Biochemist: What surface does this antibody Fv cover? The target is a Knr4/Smi1-like domain-containing protein from Ralstonia.

Target sequence: MAPGYVVLWPVDKIADYNSDFEIETYAPGFVAFGGNGGGELLVFDLTGAVFMLPMIGMEPQYARRIAESFQDLAKRFQV

Starting Fv: VH: QVQLQESGPGLVKPSETLSLTCTVSGYSSSGRYYWNWIRQPFGKGLEWMGYISNDGTTRFNPSLKNRVTISRDTSKNQFSLKLSSVTAADTAVYYCARESYEELMAYWGQGTTVTVSS VL: DIQMTQSPSSLSASVGDRVTITCRASQDIIGLLNWYQQKPGKAPKLLIYYASNLKSGVPSRFSGSGSGTDYTFTISSLQPEDIATYFCQQNMGNRPTFGGGTKLEIK

Predicted complex (target, then binder):
Amino acid sequence: MAPGYVVLWPVDKIADYNSDFEIETYAPGFVAFGGNGGGELLVFDLTGAVFMLPMIGMEPQYARRIAESFQDLAKRFQV
Amino acid sequence: QVQLQESGPGLVKPSETLSLTCTVSGYSSSGRYYWNWIRQPFGKGLEWMGYISNDGTTRFNPSLKNRVTISRDTSKNQFSLKLSSVTAADTAVYYCARESYEELMAYWGQGTTVTVSS
Amino acid sequence: DIQMTQSPSSLSASVGDRVTITCRASQDIIGLLNWYQQKPGKAPKLLIYYASNLKSGVPSRFSGSGSGTDYTFTISSLQPEDIATYFCQQNMGNRPTFGGGTKLEIK
């Protein structure tokens, strides 16, 4: 499964979803803000760079960088 | 093609440690896999107990309150469950299962019944 | 923990009937829900993943839908081999929990 799009979470849900995924425990240094609908989360690191992070077996070393910033990511998915 | 088979004693006395082994065959060592234990008390739903990954990282269901240990013996293609201080509530069918990002939890063993009784 | 409330707990239907089973999560699980079939004495078999995706080799009469907290599993035309218990399972937060199951019988 490899969906080719991103889903952004509502701003007022971000804190709750990060708590639900236990991001601070399993991927410290990241904040999740969306997903790809297929088992990966969109996350920021402390510098604002954007990564894909797997939900299953979540660990920081499995984060894959996909953009320099949210603005850079947004340019790639604009229609 | 991957096959999993649970083994171990079917009867365990209260307060003792339940110990099971899952033997894996038809398996390639490449890939990120998570080796899970799941149990199902008779007539009830499934309960995830924990996993061990190929790199040895473990995660456990916190409701089992540190009673669970999961370990691997890579030389034998096996992973094991220990559940300490068992009571009758731990009587269940125990399954092992392989999980990956690509396949989710599609491969399960046949299950083994463990009864906790005096 | 995210509680999964599955209904009904049991269901009788005739061959050819449309069967609907529901799961409600105690919180938004954003579509991260799987459906399993378990025949007596056997391990669960994954049928549907991430709410609506059919696992390869699963007959097209099985389908899933839903979002947020409410999810539905459907068999469009019940077959005799579909006698089983069906479970939902949420996959949010790396601590999967399962619904209590729906035992499906043929009249």

Structural biologist: It covers aromatic side chains on the target's helices, including Tyr17, Phe21, Tyr26 and Tyr62, and loops around Gly38 and Ile56. Numbering runs sequentially along each chain, without an antibody scheme. Every structure and binding outcome here is computed, not measured.

Biochemist: What happens with heavy-chain Leu104→Val plus light-chain Asp28→Thr and Tyr49→Val?

Structural biologist: That variant is predicted to weaken binding. In the starting design, our template, light-chain Asp28 hydrogen-bonds to target Tyr17, light-chain Tyr49 rests against target Met1, and heavy-chain Leu104 grazes target Ile56. The variant cannot be placed reliably, and no single substitution can be blamed.

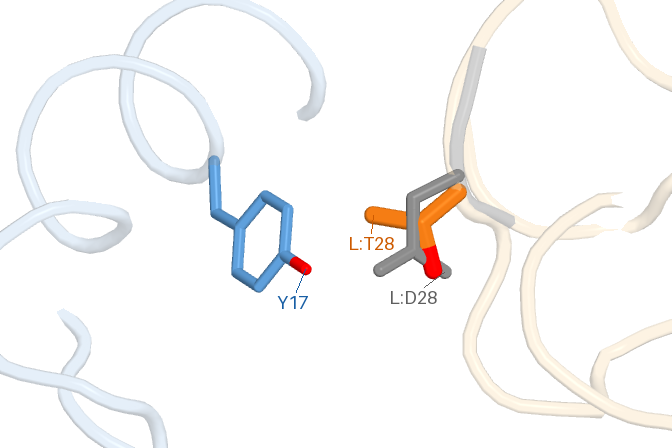
Light-chain Asp28→Thr near target Tyr17, overlaid on the template's pose, with the old side chain gray, the new orange and target residues blue. Dashes in these pictures mark polar contacts in a single prediction; the text goes by what most predictions agree on, which may be fewer bonds.

Biochemist: And light-chain Tyr50→Phe?

Structural biologist: It is predicted to be damaging. The tyrosine lies against target Gly38 and Gly39. Phenylalanine lacks only the hydroxyl, so that group may matter, though no dependable structure shows how.

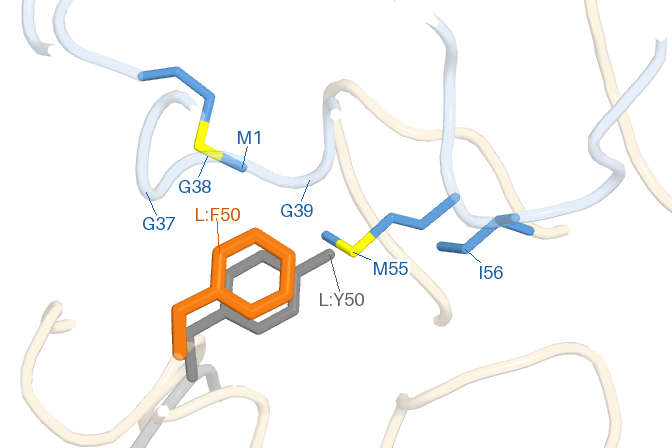
Light-chain Tyr50→Phe with target Gly38, Gly39 and Met55.

Biochemist: What about light-chain Met92→Trp?

Structural biologist: This is computed to be unfavorable. Methionine fits against target Asp20 and Phe21. A rigid indole may be too bulky there, but its placement is uncertain.

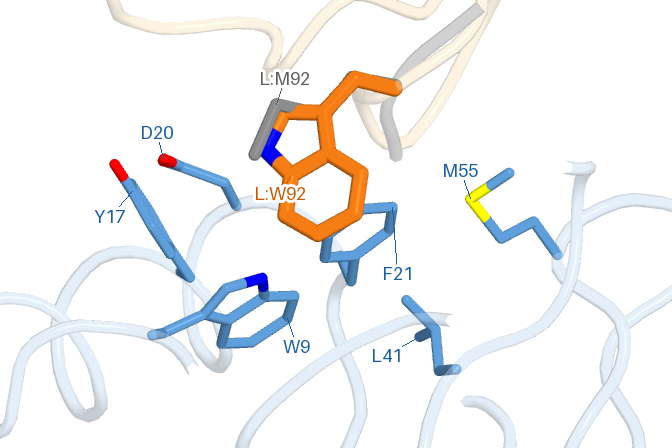
Light-chain Met92→Trp, overlaid on the template's pose, with target Tyr17, Asp20 and Phe21.

Biochemist: Heavy-chain Glu99→Leu?

Structural biologist: It is predicted to destabilize the complex. Glutamate contacts target Ile56, a seemingly natural partner for leucine, yet no clear binding arrangement emerges. The contacts leave this unexplained.

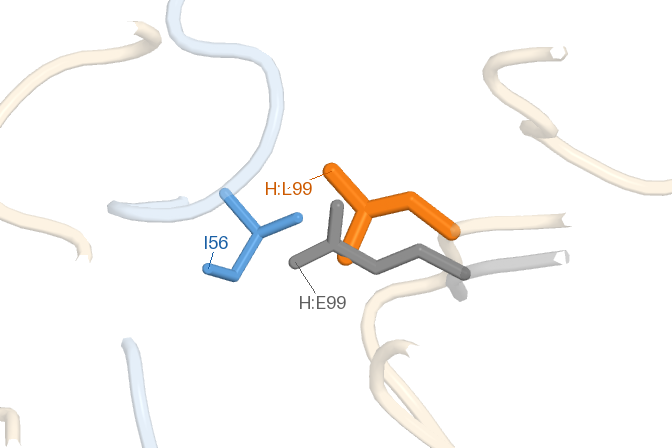
Heavy-chain Glu99→Leu beside target Ile56.

Biochemist: How does light-chain Asn91→Phe fare?

Structural biologist: Binding is predicted to weaken. Asparagine only brushes target Ile56. There may be no room for a ring, although the variant's geometry is unresolved.

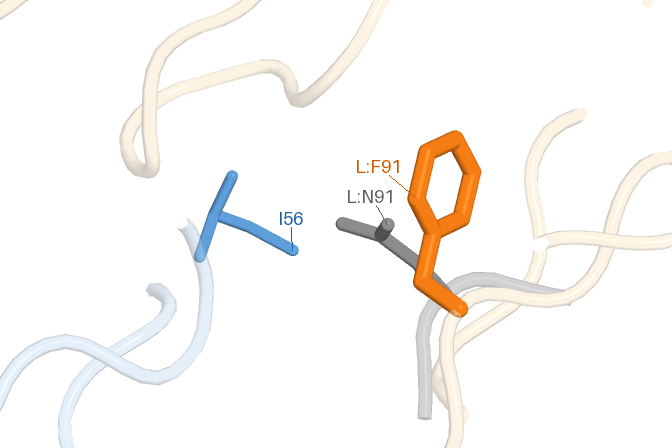
Light-chain Asn91→Phe near target Ile56.

Biochemist: And heavy-chain Arg59→Tyr with light-chain Tyr49→Arg and Tyr50→Asp?

Structural biologist: Together they are predicted to be damaging. The original residues meet target Tyr26, Met1 and the Gly38–Gly39 pair, respectively. The new contacts are unknown, and the three effects cannot be separated.

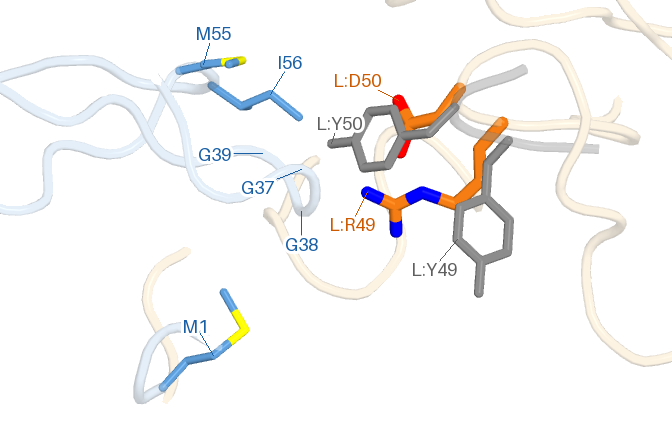
Light-chain Tyr49→Arg and Tyr50→Asp with target Met1, Gly38 and Gly39.

Biochemist: What about heavy-chain Tyr101→Ile?

Structural biologist: It is predicted to strengthen binding greatly. In this CDR-H3 position, tyrosine lies against target Gly39 and Glu40, whereas isoleucine meets target Pro54. A compact hydrocarbon side chain plausibly suits proline's nonpolar ring. This variant becomes the template.

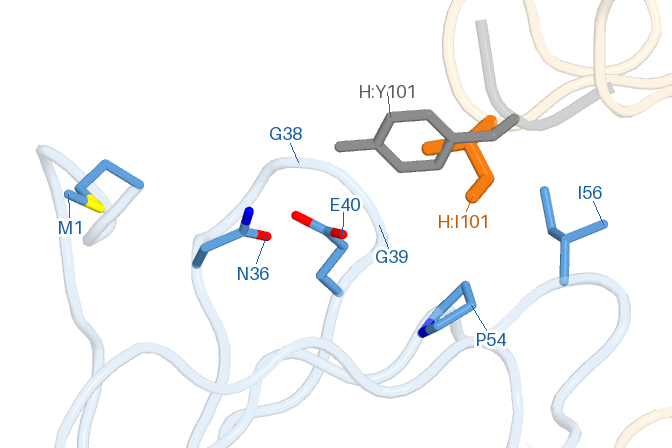
Heavy-chain Tyr101→Ile with target Gly39, Glu40 and Pro54.

Biochemist: And next door, heavy-chain Ser100→Val?

Structural biologist: That is predicted to be severely damaging. Serine hardly reaches target Ile56, and the variant has no trustworthy placement. Branched valine might distort CDR-H3.

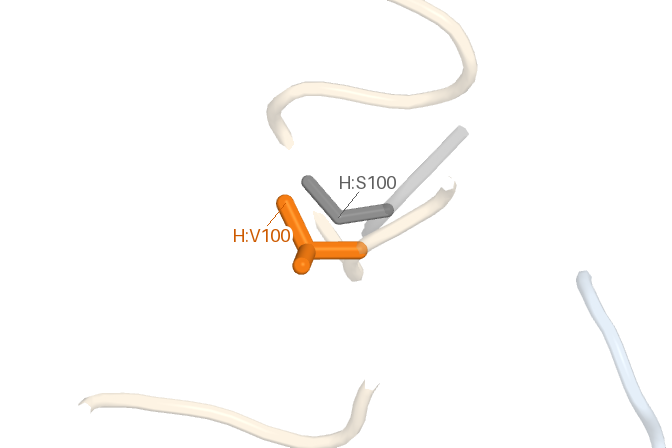
Close-up of heavy-chain Ser100→Val.

Biochemist: What of heavy-chain Tyr34→Phe and Asp55→Pro with light-chain Gly93→Leu?

Structural biologist: The combination is computed to be highly unfavorable. Heavy-chain Tyr34 covers target Ile56 and Gly57, heavy-chain Asp55 hydrogen-bonds to target Tyr62, and light-chain Gly93 skims target Asp20. Proline's side chain cannot hydrogen-bond, but without a credible structure all three remain suspects.

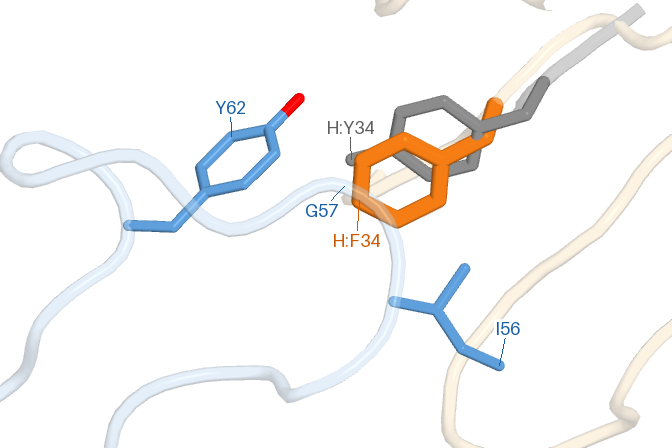
Heavy-chain Tyr34→Phe with target Ile56, Gly57 and Tyr62.

Biochemist: Light-chain Asn94→Leu?

Structural biologist: It is predicted to weaken binding. Both side chains lean on target Tyr26, but leucine loses asparagine's hydrogen bond to the backbone of target Phe21. That suggests a polar group is useful here.

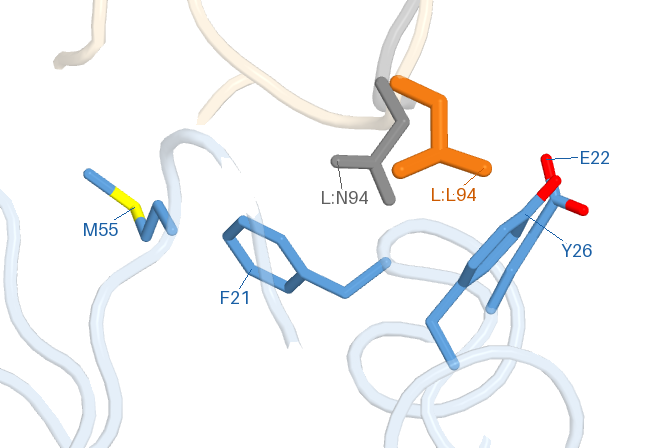
Light-chain Asn94→Leu with target Phe21 and Tyr26.

Biochemist: How about heavy-chain Leu104→Tyr?

Structural biologist: The substitution is predicted to destabilize the complex. It trades a glancing contact with target Ile56 for equally faint ones with Gly38 and Gly39. Heavy-chain Tyr34 gains a hydrogen bond to the target's Ile56 backbone, but light-chain Tyr50 loses its packing against target Met55, which may cost more.

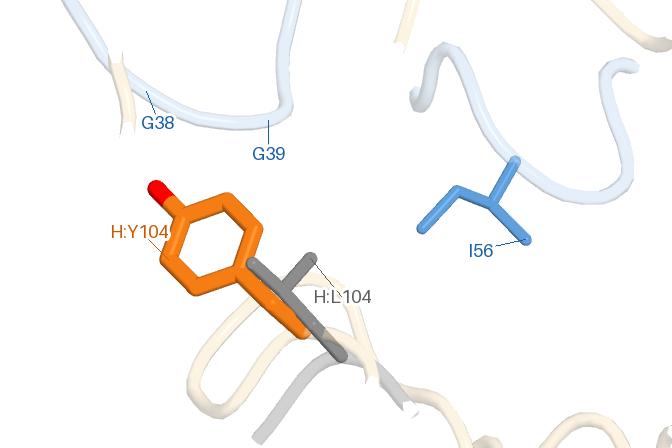
Heavy-chain Leu104→Tyr with target Gly38, Gly39 and Ile56.

Biochemist: And heavy-chain Arg32→Phe?

Structural biologist: It is predicted to be tolerated, with essentially no change, so the template stays. Either residue sits against target Tyr62. Heavy-chain Tyr34, Tyr51 and Asp55 gain contacts with target Ile56, Gly57 and Tyr62, respectively, while heavy-chain Thr57 loses its hydrogen bond to target Glu59. These shifts may cancel.

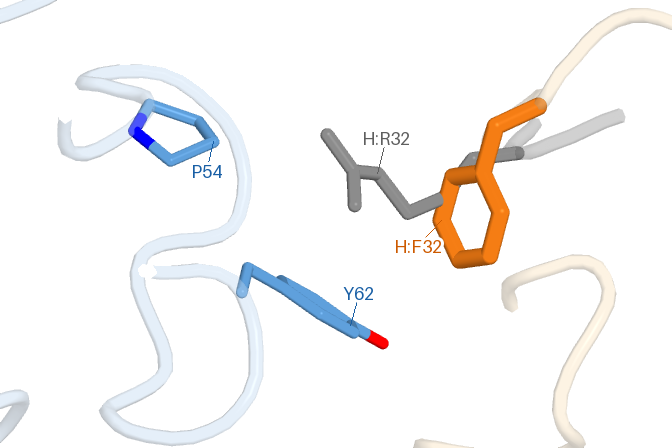
Heavy-chain Arg32→Phe with target Pro54 and Tyr62.

Biochemist: What does heavy-chain Asp55→Glu do?

Structural biologist: It is predicted to be advantageous and joins the template. Both acids hydrogen-bond to target Tyr62, so the contacts offer no clear explanation. Glutamate's extra methylene may allow a more relaxed reach from CDR-H2.

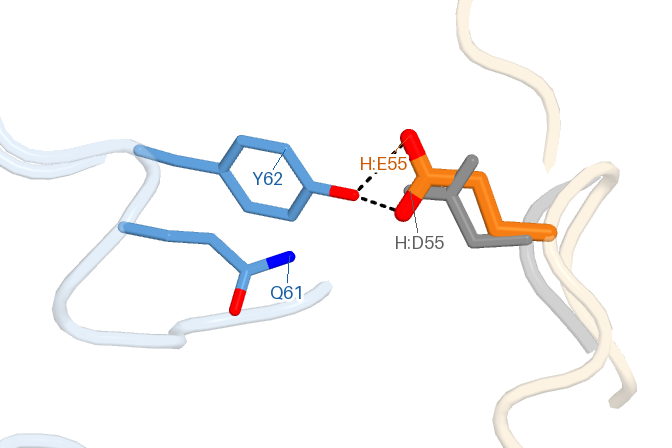
Heavy-chain Asp55→Glu with target Gln61 and Tyr62.

Biochemist: And heavy-chain Arg59→Lys, Glu99→Leu and Ile101→Val together?

Structural biologist: They are predicted to weaken binding sharply. Lysine still touches target Tyr26 but lacks arginine's hydrogen bond to the target's Met58 backbone. Leucine stays on target Ile56, and valine shifts there from Pro54. Heavy-chain Tyr34 gains a hydrogen bond to the target's Gly57 backbone, while light-chain Arg95 loses its salt bridge with target Glu22. Any of these losses could contribute.

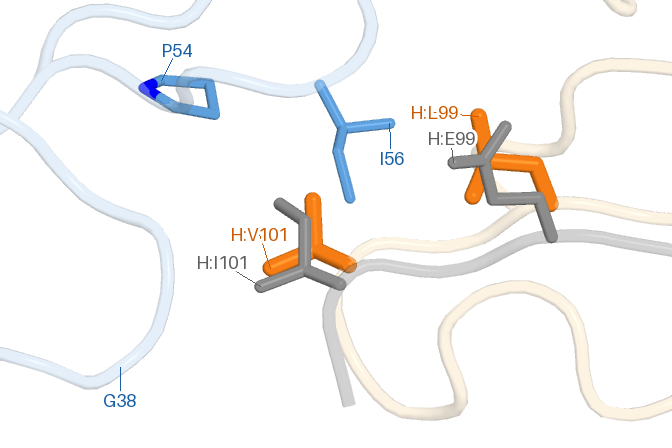
Heavy-chain Ile101→Val and Glu99→Leu with target Gly38, Pro54 and Ile56.

Biochemist: What about light-chain Lys55→Gln, Asn91→Val and Asn94→Gln?

Structural biologist: This variant is predicted to stabilize the complex, and all three substitutions are carried forward. Light-chain positions 55 and 91 make no persistent target contact before or after. Light-chain Gln94 keeps the packing against target Tyr26 and adds a hydrogen bond to the target's Met55 backbone. The longer amide may help, though its contribution is not isolated.

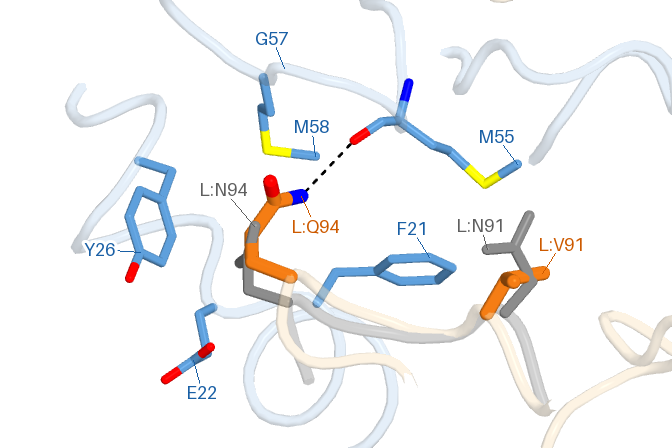
Light-chain Asn94→Gln and Asn91→Val with target Phe21, Tyr26 and Met55.

Biochemist: Which design is best overall?

Structural biologist: That latest template, predicted to bind far more strongly than the start. It carries heavy-chain Asp55→Glu and Tyr101→Ile, with light-chain Lys55→Gln, Asn91→Val and Asn94→Gln.

Final Fv: VH: QVQLQESGPGLVKPSETLSLTCTVSGYSSSGRYYWNWIRQPFGKGLEWMGYISNEGTTRFNPSLKNRVTISRDTSKNQFSLKLSSVTAADTAVYYCARESIEELMAYWGQGTTVTVSS VL: DIQMTQSPSSLSASVGDRVTITCRASQDIIGLLNWYQQKPGKAPKLLIYYASNLQSGVPSRFSGSGSGTDYTFTISSLQPEDIATYFCQQVMGQRPTFGGGTKLEIK

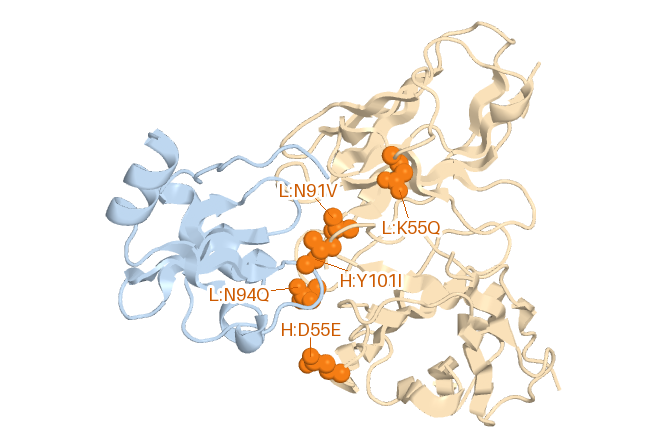
The whole final complex, with the target pale blue, the binder pale orange and side chains that differ from the start as orange spheres.

Biochemist: So what does this target want from a binder?

Structural biologist: On the heavy chain, the predictions favor isoleucine at 101 against target Pro54, and glutamate at 55, which in the final complex hydrogen-bonds to target Gln61 and Tyr62. Heavy-chain Tyr34 and Glu99 cover target Ile56, while heavy-chain Arg59 engages target Tyr26 and the Met58 backbone.

On the light chain, nonpolar Ile30, Leu32 and Met92 cover the aromatic patch around target Phe21, and Gln27, Asp28 and Arg95 supply polar partners for target Asp20, Tyr17 and Glu22. The predictions also favor light-chain Tyr50 against the target's glycine loop and an amide at light-chain 94. They argue against aromatic replacements at light-chain 91 and 92 or heavy-chain 104, and against making heavy-chain Glu99 or Ser100 nonpolar.